The target is a post-SET domain-containing protein from an Actinomycetes bacterium, and the chain shown may be only one domain of it. In better-studied proteins, post-SET regions are small cysteine-rich segments that follow the catalytic SET domain of histone lysine methyltransferases.

Target sequence: MDAERERRIGLNESVLREVNERIEQAADSFGLGDQPLNLVCECGDPTCVAQITMTPSEYESLRAEPTHFAVAPGHEIADVEQVVERRKGYDVIRKHEGDPAGIARETDPRG

The binder is an antibody Fv, one heavy and one light variable domain, each numbered sequentially from its own first residue.

Starting binder, heavy then light: VH: EVQLLESGGGLEQPGGSLRLSCVVSGFTISNYAMNWVRQAPGKGLEWVAIITSENDKKYHADSVKGRFTISRDDSKNTLFLQMNNLRAEDTAVYYCTTMNPLLSPGEKNFWGQGTLVTVSS VL: DIVMTQSPLSLPVSPGEPASISCRSTQSEEENGDYFLDWYLQKPGQSPQLLIYLNIFRASGVPDRFSGSGSGTYFTLKISRVEAEDFGVYYCVQNLDVTLTFGQGTKLEIK

The site on the target combines three surfaces. A helical stretch offers V19, I23, A26, A27 and F30, a mostly greasy face that also carries the basic R22 and the acidic E18 and D28. A loop follows, from G31 through L32 and G33 to Q35 and P36. Strands supply N38, V40, Q51 and T53.

In the starting design, the heavy chain covers F30 with A33, I50 and T52, while its third loop runs along Q35, P36 and N38. The light chain holds R22 through a salt bridge from E31, sets Y35 against V15 and V19, and places F57 on V40, V49 and Q51.

All structures and effects here are computed, not measured, and real binding may turn out differently. Each round tests its edits on the incumbent, the best design so far.

## Round 1: light E29K/D34K

Both edits sit in CDR-L1, and each turns an acidic side chain into a basic one. Together they are predicted to be advantageous, so both are carried forward. Neither position touches the target before or after, so direct contact does not explain the gain. Charge acting at a distance is one possible reason, since the target has more acidic than basic residues. Elsewhere, heavy N31 now rests on Q35 and heavy L103 reaches A27, while light L54 loses I23.

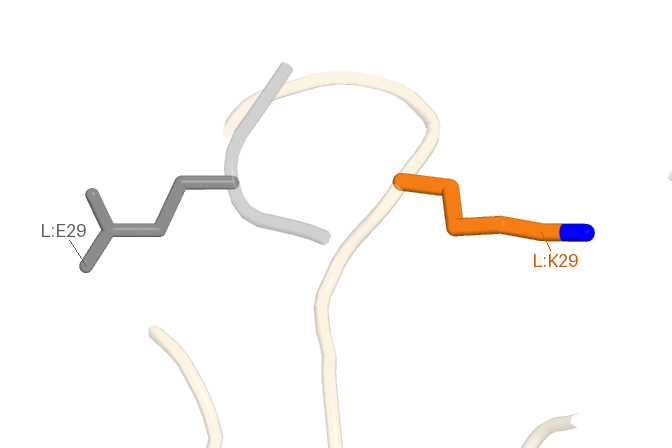
Light E29K, with the old side chain gray and the new one orange; no residue of the target, which would be blue, is close enough to be drawn. Dashes in these pictures mark polar contacts in a single prediction; the text counts only contacts that most of the models share.

## Round 2: heavy S53A/L102F

One edit trims a small polar side chain in CDR-H2, and the other puts an aromatic ring in place of leucine in CDR-H3. The pair is predicted to be helpful and becomes the incumbent. S53 uses its side chain to hydrogen-bond the backbone of G31. A53 cannot do so, but it keeps the backbone pairing with F30 and still sits against G31. L102 touches I23 and N38, whereas F102 covers I23, A26 and F30 and pairs backbone to backbone with N38. The larger greasy surface on the helix may be what pays, though the two edits are not separated.

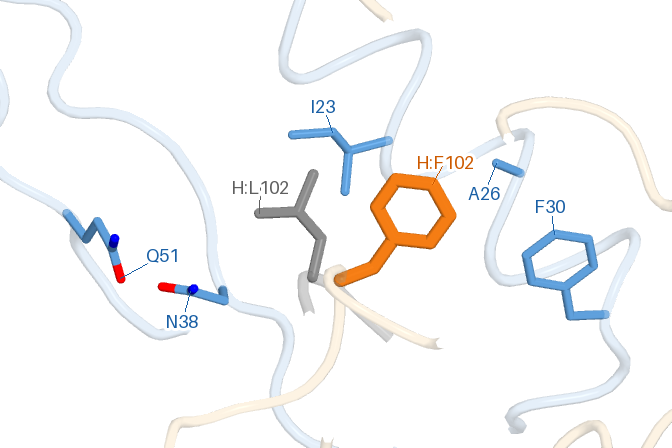
Heavy L102F, with target residues I23, A26, F30, N38 and Q51.

## Round 3: heavy N55E/light G33R

Here an acidic side chain enters CDR-H2 and a long basic one enters CDR-L1. The combination is predicted to be strongly damaging, and the incumbent stays. N55 lies loosely near D28, S29, F30 and G31, and light G33 touches nothing on the target. The variant's modelled placement is too uncertain for new contacts to be read. A negative charge at position 55 would come close to the acidic D28, and that repulsion is a plausible part of the problem. The arginine's share is unknown.

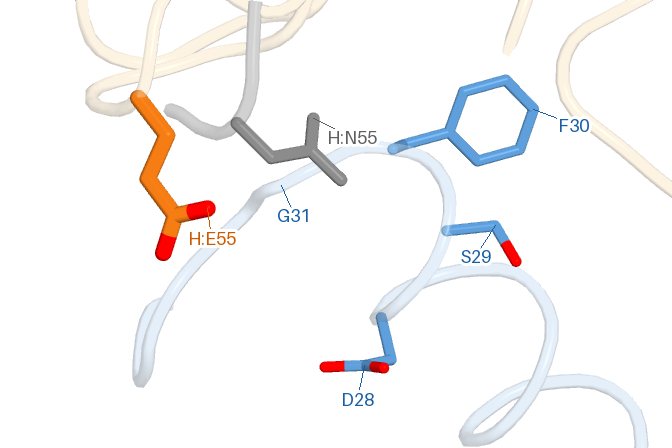
Heavy N55E, with target residues D28, S29, F30 and G31.

## Round 4: light Y35I/N95A

Y35, in CDR-L1, becomes an aliphatic residue, and N95, in CDR-L3, loses its polar group. The prediction is severely harmful, so neither edit is kept. In the incumbent, Y35 lies across V15 and V19, while N95 makes only a glancing approach to F30. No dependable pose emerges for the variant. Losing the broad aromatic ring over the two valines is the likelier cause, because N95 has little contact to lose.

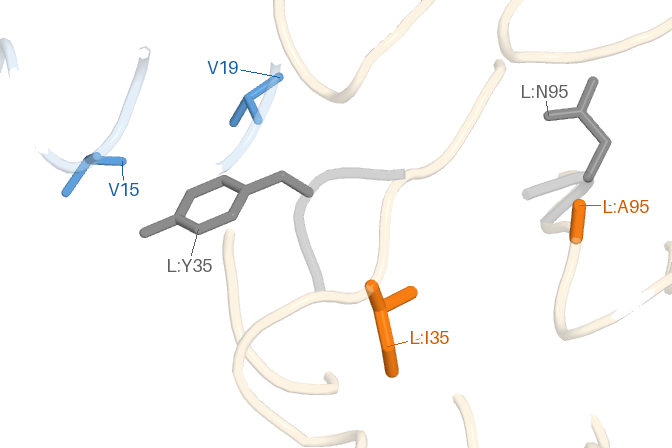
Light Y35I/N95A laid onto the earlier design's pose, with target residues V15 and V19.

## Round 5: light N32Y/Y35W

Both edits add aromatic bulk to CDR-L1. They are predicted to be damaging, though less so than the pair in the previous round, and the incumbent is unchanged. The contacts alone would suggest the opposite. Y32 reaches E18 and R22, where N32 only grazes R22. W35 keeps V15 and V19 and adds L16, and the backbone of light L96 gains a hydrogen bond to R22. The contacts do not explain the loss, which is a useful warning that more contact is not always better.

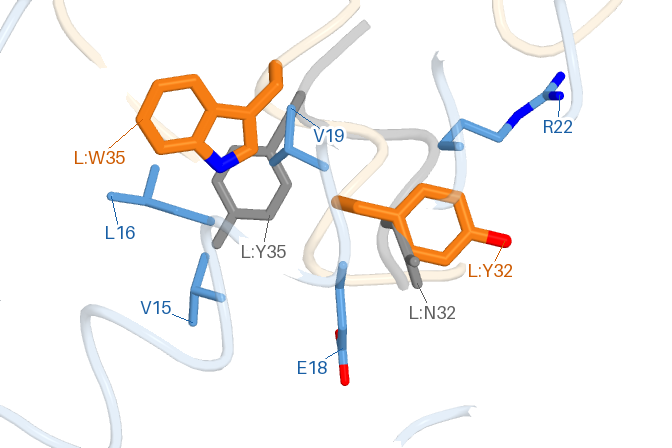
Light Y35W/N32Y, with target residues V15, L16, E18, V19 and R22.

## Round 6: heavy S104Q/light F57W

A longer polar side chain goes into CDR-H3, and a larger aromatic one into CDR-L2. This pair is predicted to be harmful and is dropped. S104 pairs backbone to backbone with P36, but Q104 loses that bond and only skims P36 and T53. On the light chain, W57 keeps V40 and V49, adds Q51 and hydrogen-bonds the backbone of V49. Since the light side gains contacts, the lost pairing at P36 is the more natural suspect, perhaps because glutamine is too large to sit there.

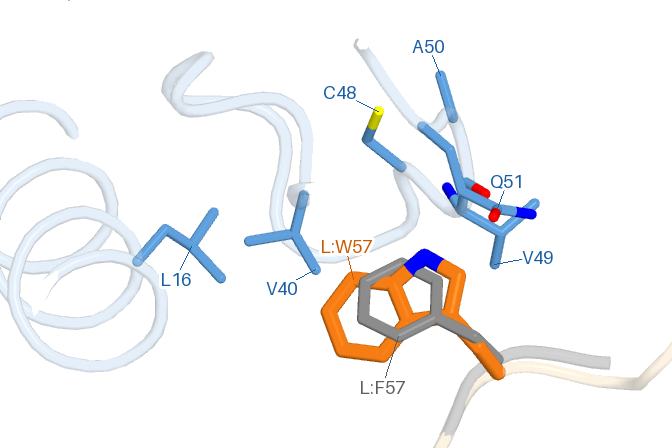
Light F57W, with target residues L16, V40, C48, V49, A50 and Q51.

## Round 7: heavy T52A/N55D

Two CDR-H2 positions change, one to a smaller residue and one to an acid. The result is predicted to be strongly damaging, and the incumbent holds. T52 rests on F30, while N55 hovers near D28, S29, F30 and G31. The new pose is not reliable enough to show what replaces them. As with N55E, an acid here would face D28, so charge repulsion again fits. The smaller A52 may also cover F30 less well, and the round cannot divide the blame.

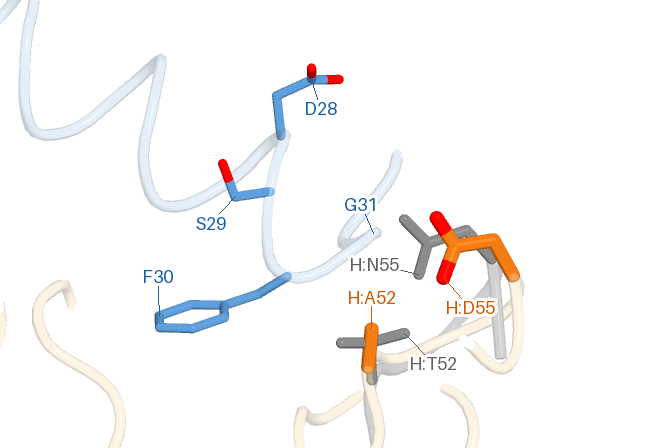
Heavy T52A/N55D, with target residues D28, S29, F30 and G31.

## Round 8: heavy K108R/light F36M

One basic residue replaces another in CDR-H3, and a flexible greasy side chain replaces a ring in CDR-L1. Together they are predicted to be advantageous, and both join the incumbent. Position 108 touches nothing on the target in either form. F36 lies on R22 and I23, while M36 keeps only I23. The gains appear on the heavy chain, where the backbones of P101 and L103 hydrogen-bond N38 and S104 settles against P36. A less bulky residue at light 36 may let the heavy chain sit closer, but that is only an inference.

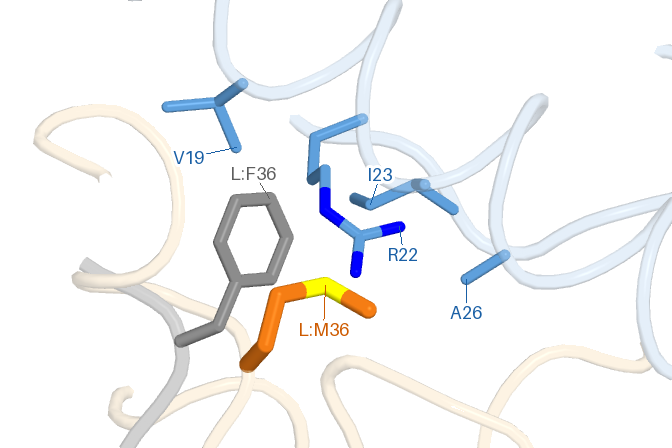
Light F36M, with target residues V19, R22, I23 and A26.

## Round 9: heavy N100D/light F57P

An acid enters CDR-H3, and proline takes the place of phenylalanine in CDR-L2. The pair is predicted to be severely harmful, so the incumbent remains as it was. N100 has only slight contact with L32. F57 does much more, covering V40, A50 and Q51. The variant gives no trustworthy pose. Proline is smaller and has no aromatic ring, so it probably cannot cover the same patch, though the added charge at position 100 may also contribute.

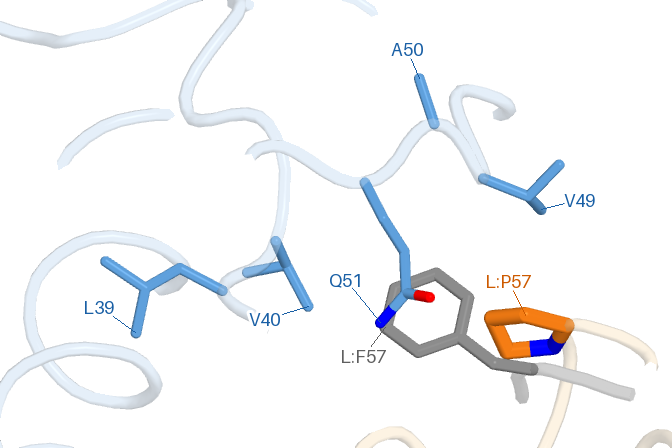
Light F57P, with target residues L39, V40, V49, A50 and Q51.

## Round 10: light N32Y/M36W

Two large aromatic residues enter CDR-L1, with N32Y now tried beside a different partner. Again the prediction is damaging, and neither edit is carried forward. Y32 swaps the R22 contact of N32 for one with E18, while W36 holds I23 and adds R22. The cost shows on the heavy chain. The backbones of P101 and G106 lose their hydrogen bonds to N38, and S104 moves off P36. The extra bulk on the light side may disturb how the heavy chain sits.

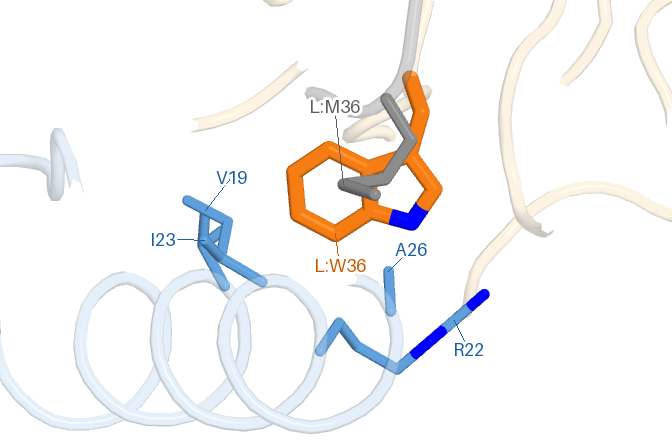
Light M36W, with target residues V19, R22, I23 and A26.

## Round 11: heavy A53L/L103V

The small A53 in CDR-H2 grows, and L103 in CDR-H3 shrinks slightly. This exchange is predicted to be strongly harmful, and the incumbent stands. A53 sits against G31 and pairs through its backbone with F30. L103 covers L32 and Q35, and its backbone hydrogen-bonds N38. No confident placement is found for the variant. Leucine may simply be too large for the close approach to G31, but the shorter valine could also matter.

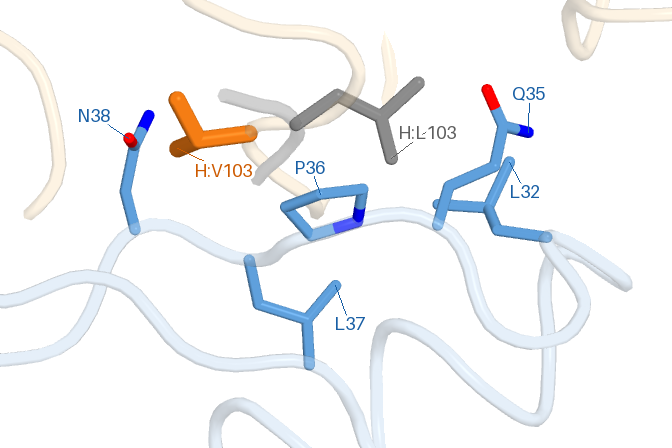
Heavy L103V laid onto the earlier design's pose, with target residues L32, Q35, P36, L37 and N38.

## Round 12: heavy F102L/S104A

Both edits are in CDR-H3. The first restores the leucine of the starting design, and the second removes a hydroxyl group. They are predicted to be helpful together and form the new incumbent. L102 gives up I23 but keeps A26, A27, F30 and the backbone pairing with N38. A104 keeps its own backbone pairing with P36, stays against that residue and adds T53. A small nonpolar side chain seems to suit the spot beside P36, though the contribution of position 102 is not isolated.

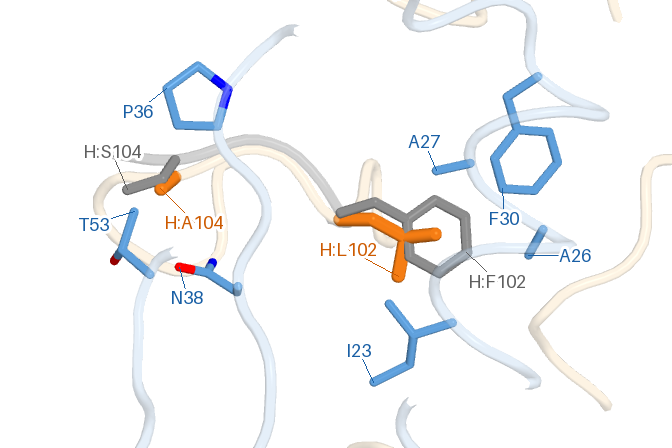
Heavy F102L/S104A, with target residues I23, A26, A27, F30, P36, N38 and T53.

## Round 13: heavy A33Y/light V98S

A large aromatic residue replaces alanine in CDR-H1, and a polar one replaces valine in CDR-L3. The prediction is severely damaging, and both edits are set aside. A33 and V98 each rest on F30, with V98 also touching S29. The variant's pose cannot be trusted. Tyrosine may be too bulky for the tight space beside F30, while serine offers that ring less greasy surface. Either change could be responsible.

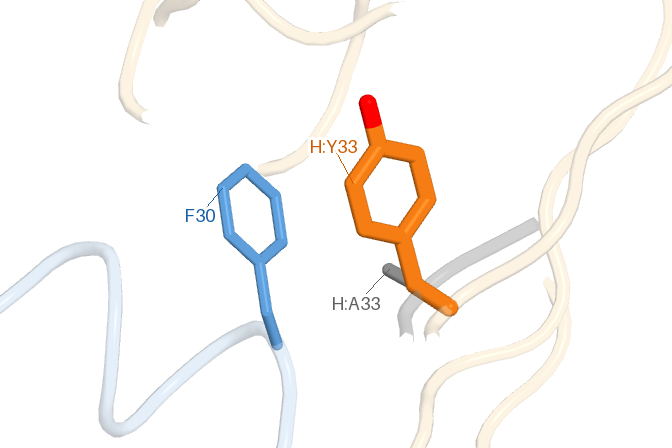
Heavy A33Y laid onto the earlier design's pose, with target residue F30.

## Round 14: light M36F/N55T

The first edit returns phenylalanine to CDR-L1, and the second alters a CDR-L2 residue that does not touch the target in either form. The pair is predicted to be harmful, leaving the incumbent in place. F36 covers R22 and I23, where M36 only brushes R22, and light D97 forms a salt bridge with R22. Against that, heavy L102 loses A27, A104 loses T53, and the backbone of G106 loses its hydrogen bond to N38. The bulkier ring may favor the light side at the heavy chain's expense.

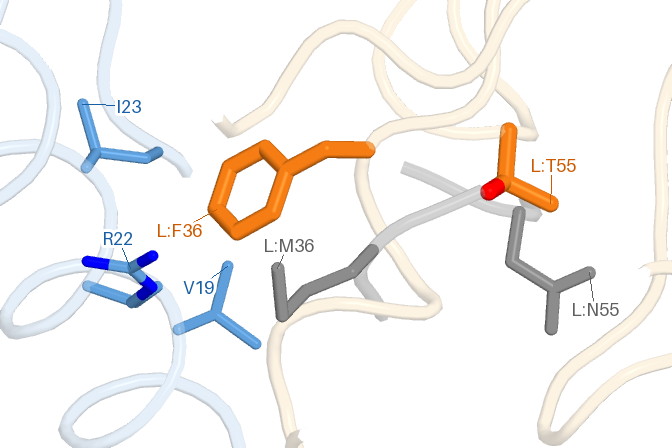
Light M36F/N55T, with target residues V19, R22 and I23.

## Round 15: heavy L102I/P105L

Leucine gives way to its isomer at one CDR-H3 position, and proline gives way to leucine at another. Predicted to be strongly damaging, the pair is not adopted. Yet I102 retains A26, A27, F30 and the backbone pairing with N38, and it even adds I23 and L32. Position 105 has no lasting contact in either form. The one recorded loss is the hydrogen bond from the backbone of G106 to N38, which seems too little to account for so large a drop.

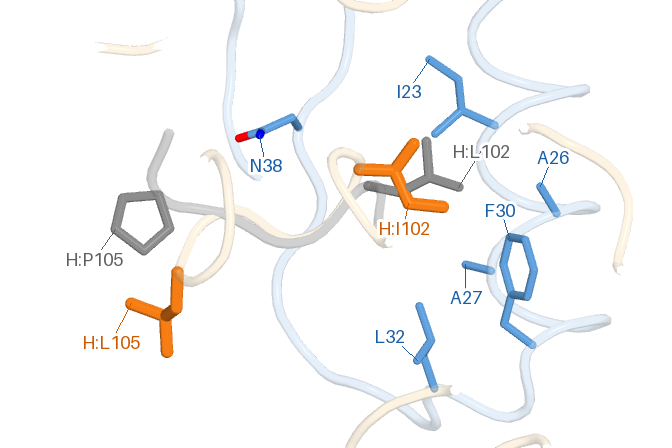
Heavy L102I/P105L, with target residues I23, A26, A27, F30, L32 and N38.

## Round 16: light Y35E/Y53N

Two tyrosines disappear, one from CDR-L1 and one from the framework beside CDR-L2. This is predicted to be severely harmful, and the incumbent keeps both. Y35 lies on V19, but E35 leaves it and only nears R22. Y53 rests on Q51 and hydrogen-bonds it, while N53 does not reach the target. Heavy L102 also loses A26 and its pairing with N38. A charged residue is a poor match for greasy V19, which probably contributes alongside the lost hold on Q51.

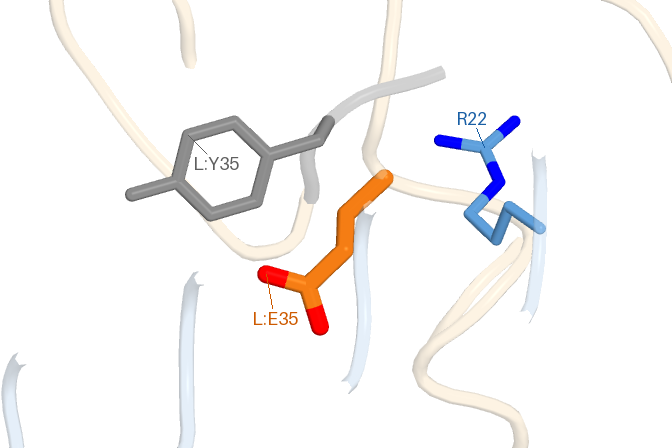
Light Y35E, with the old binder laid onto the new pose and target residue R22 drawn.

## Round 17: heavy I50K/T52D

Two CDR-H2 residues take on opposite charges. The edits are predicted to be strongly damaging, and the incumbent is kept. I50 and T52 both rest on F30, and no reliable pose shows where K50 and D52 would go. Charged groups are costly to bury against an aromatic, greasy residue such as F30, which is the simplest reading, though the two effects cannot be told apart.

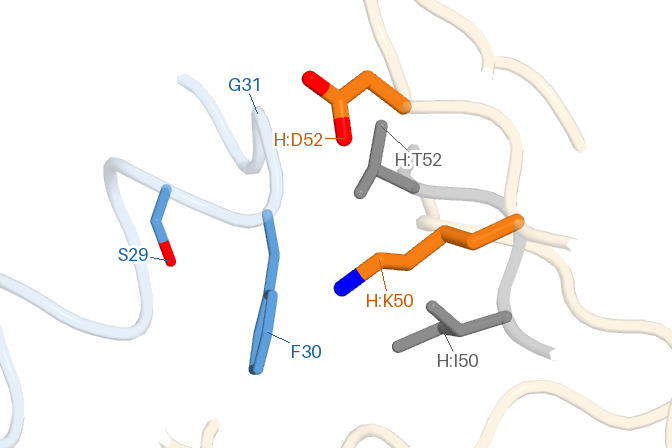
Heavy T52D/I50K, with target residues S29, F30 and G31.

## The design that emerges

The overall best is the incumbent from round 12. Relative to the start it carries heavy S53A/S104A/K108R and light E29K/D34K/F36M, with heavy L102 back to its original identity. It is predicted to be far better than the starting design, and its modelled interface earns moderate confidence.

Final binder, heavy then light: VH: EVQLLESGGGLEQPGGSLRLSCVVSGFTISNYAMNWVRQAPGKGLEWVAIITAENDKKYHADSVKGRFTISRDDSKNTLFLQMNNLRAEDTAVYYCTTMNPLLAPGERNFWGQGTLVTVSS VL: DIVMTQSPLSLPVSPGEPASISCRSTQSKEENGKYMLDWYLQKPGQSPQLLIYLNIFRASGVPDRFSGSGSGTYFTLKISRVEAEDFGVYYCVQNLDVTLTFGQGTKLEIK

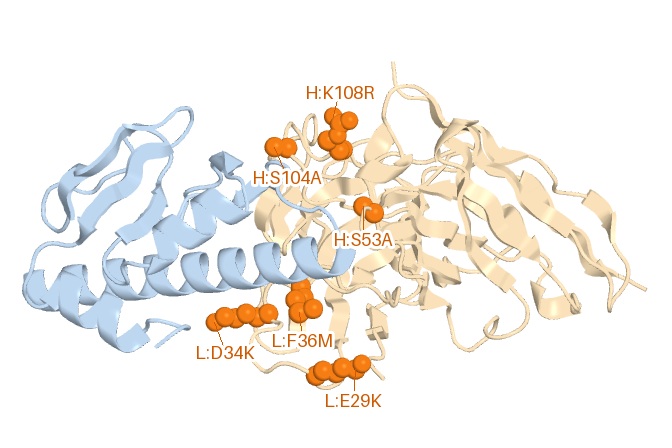
The whole final complex, with the target pale blue, the binder pale orange and the side chains that differ from the start shown as orange spheres.

## What this target wants from a binder

The predictions favor a heavy chain that closes tightly around F30. Small A33, greasy I50 and modest T52 all rest on it, and every round that changes one of them is strongly damaging, though always alongside another edit. Position 53 seems to want a small residue near G31: alanine appears in a helpful round, leucine in a harmful one. Acids at position 55 are best avoided, since both glutamate and aspartate fail near D28.

In CDR-H3, the backbone bonds to P36 and N38 deserve protection. A small residue suits position 104 better than glutamine. Position 102 wants a greasy side chain, but the choice is unsettled: leucine and phenylalanine both appear in helpful rounds, and isoleucine fails beside P105L for reasons the contacts do not show.

On the light chain, Y35 should stay aromatic and uncharged over V19, and even tryptophan brings no gain in its one trial. F57 is best kept against V40 and V49, and Y53 is best kept on Q51. Methionine looks preferable to phenylalanine or tryptophan at position 36, and tyrosine at position 32 is in a losing pair both times. R22 welcomes an acid, which E30 supplies in the final model.

The broader lesson is to match size and polarity to each spot rather than to add contacts. Several rounds gain contacts and are still predicted to be worse. Because the edits come in pairs, most of these preferences remain inferences until each change is tested alone.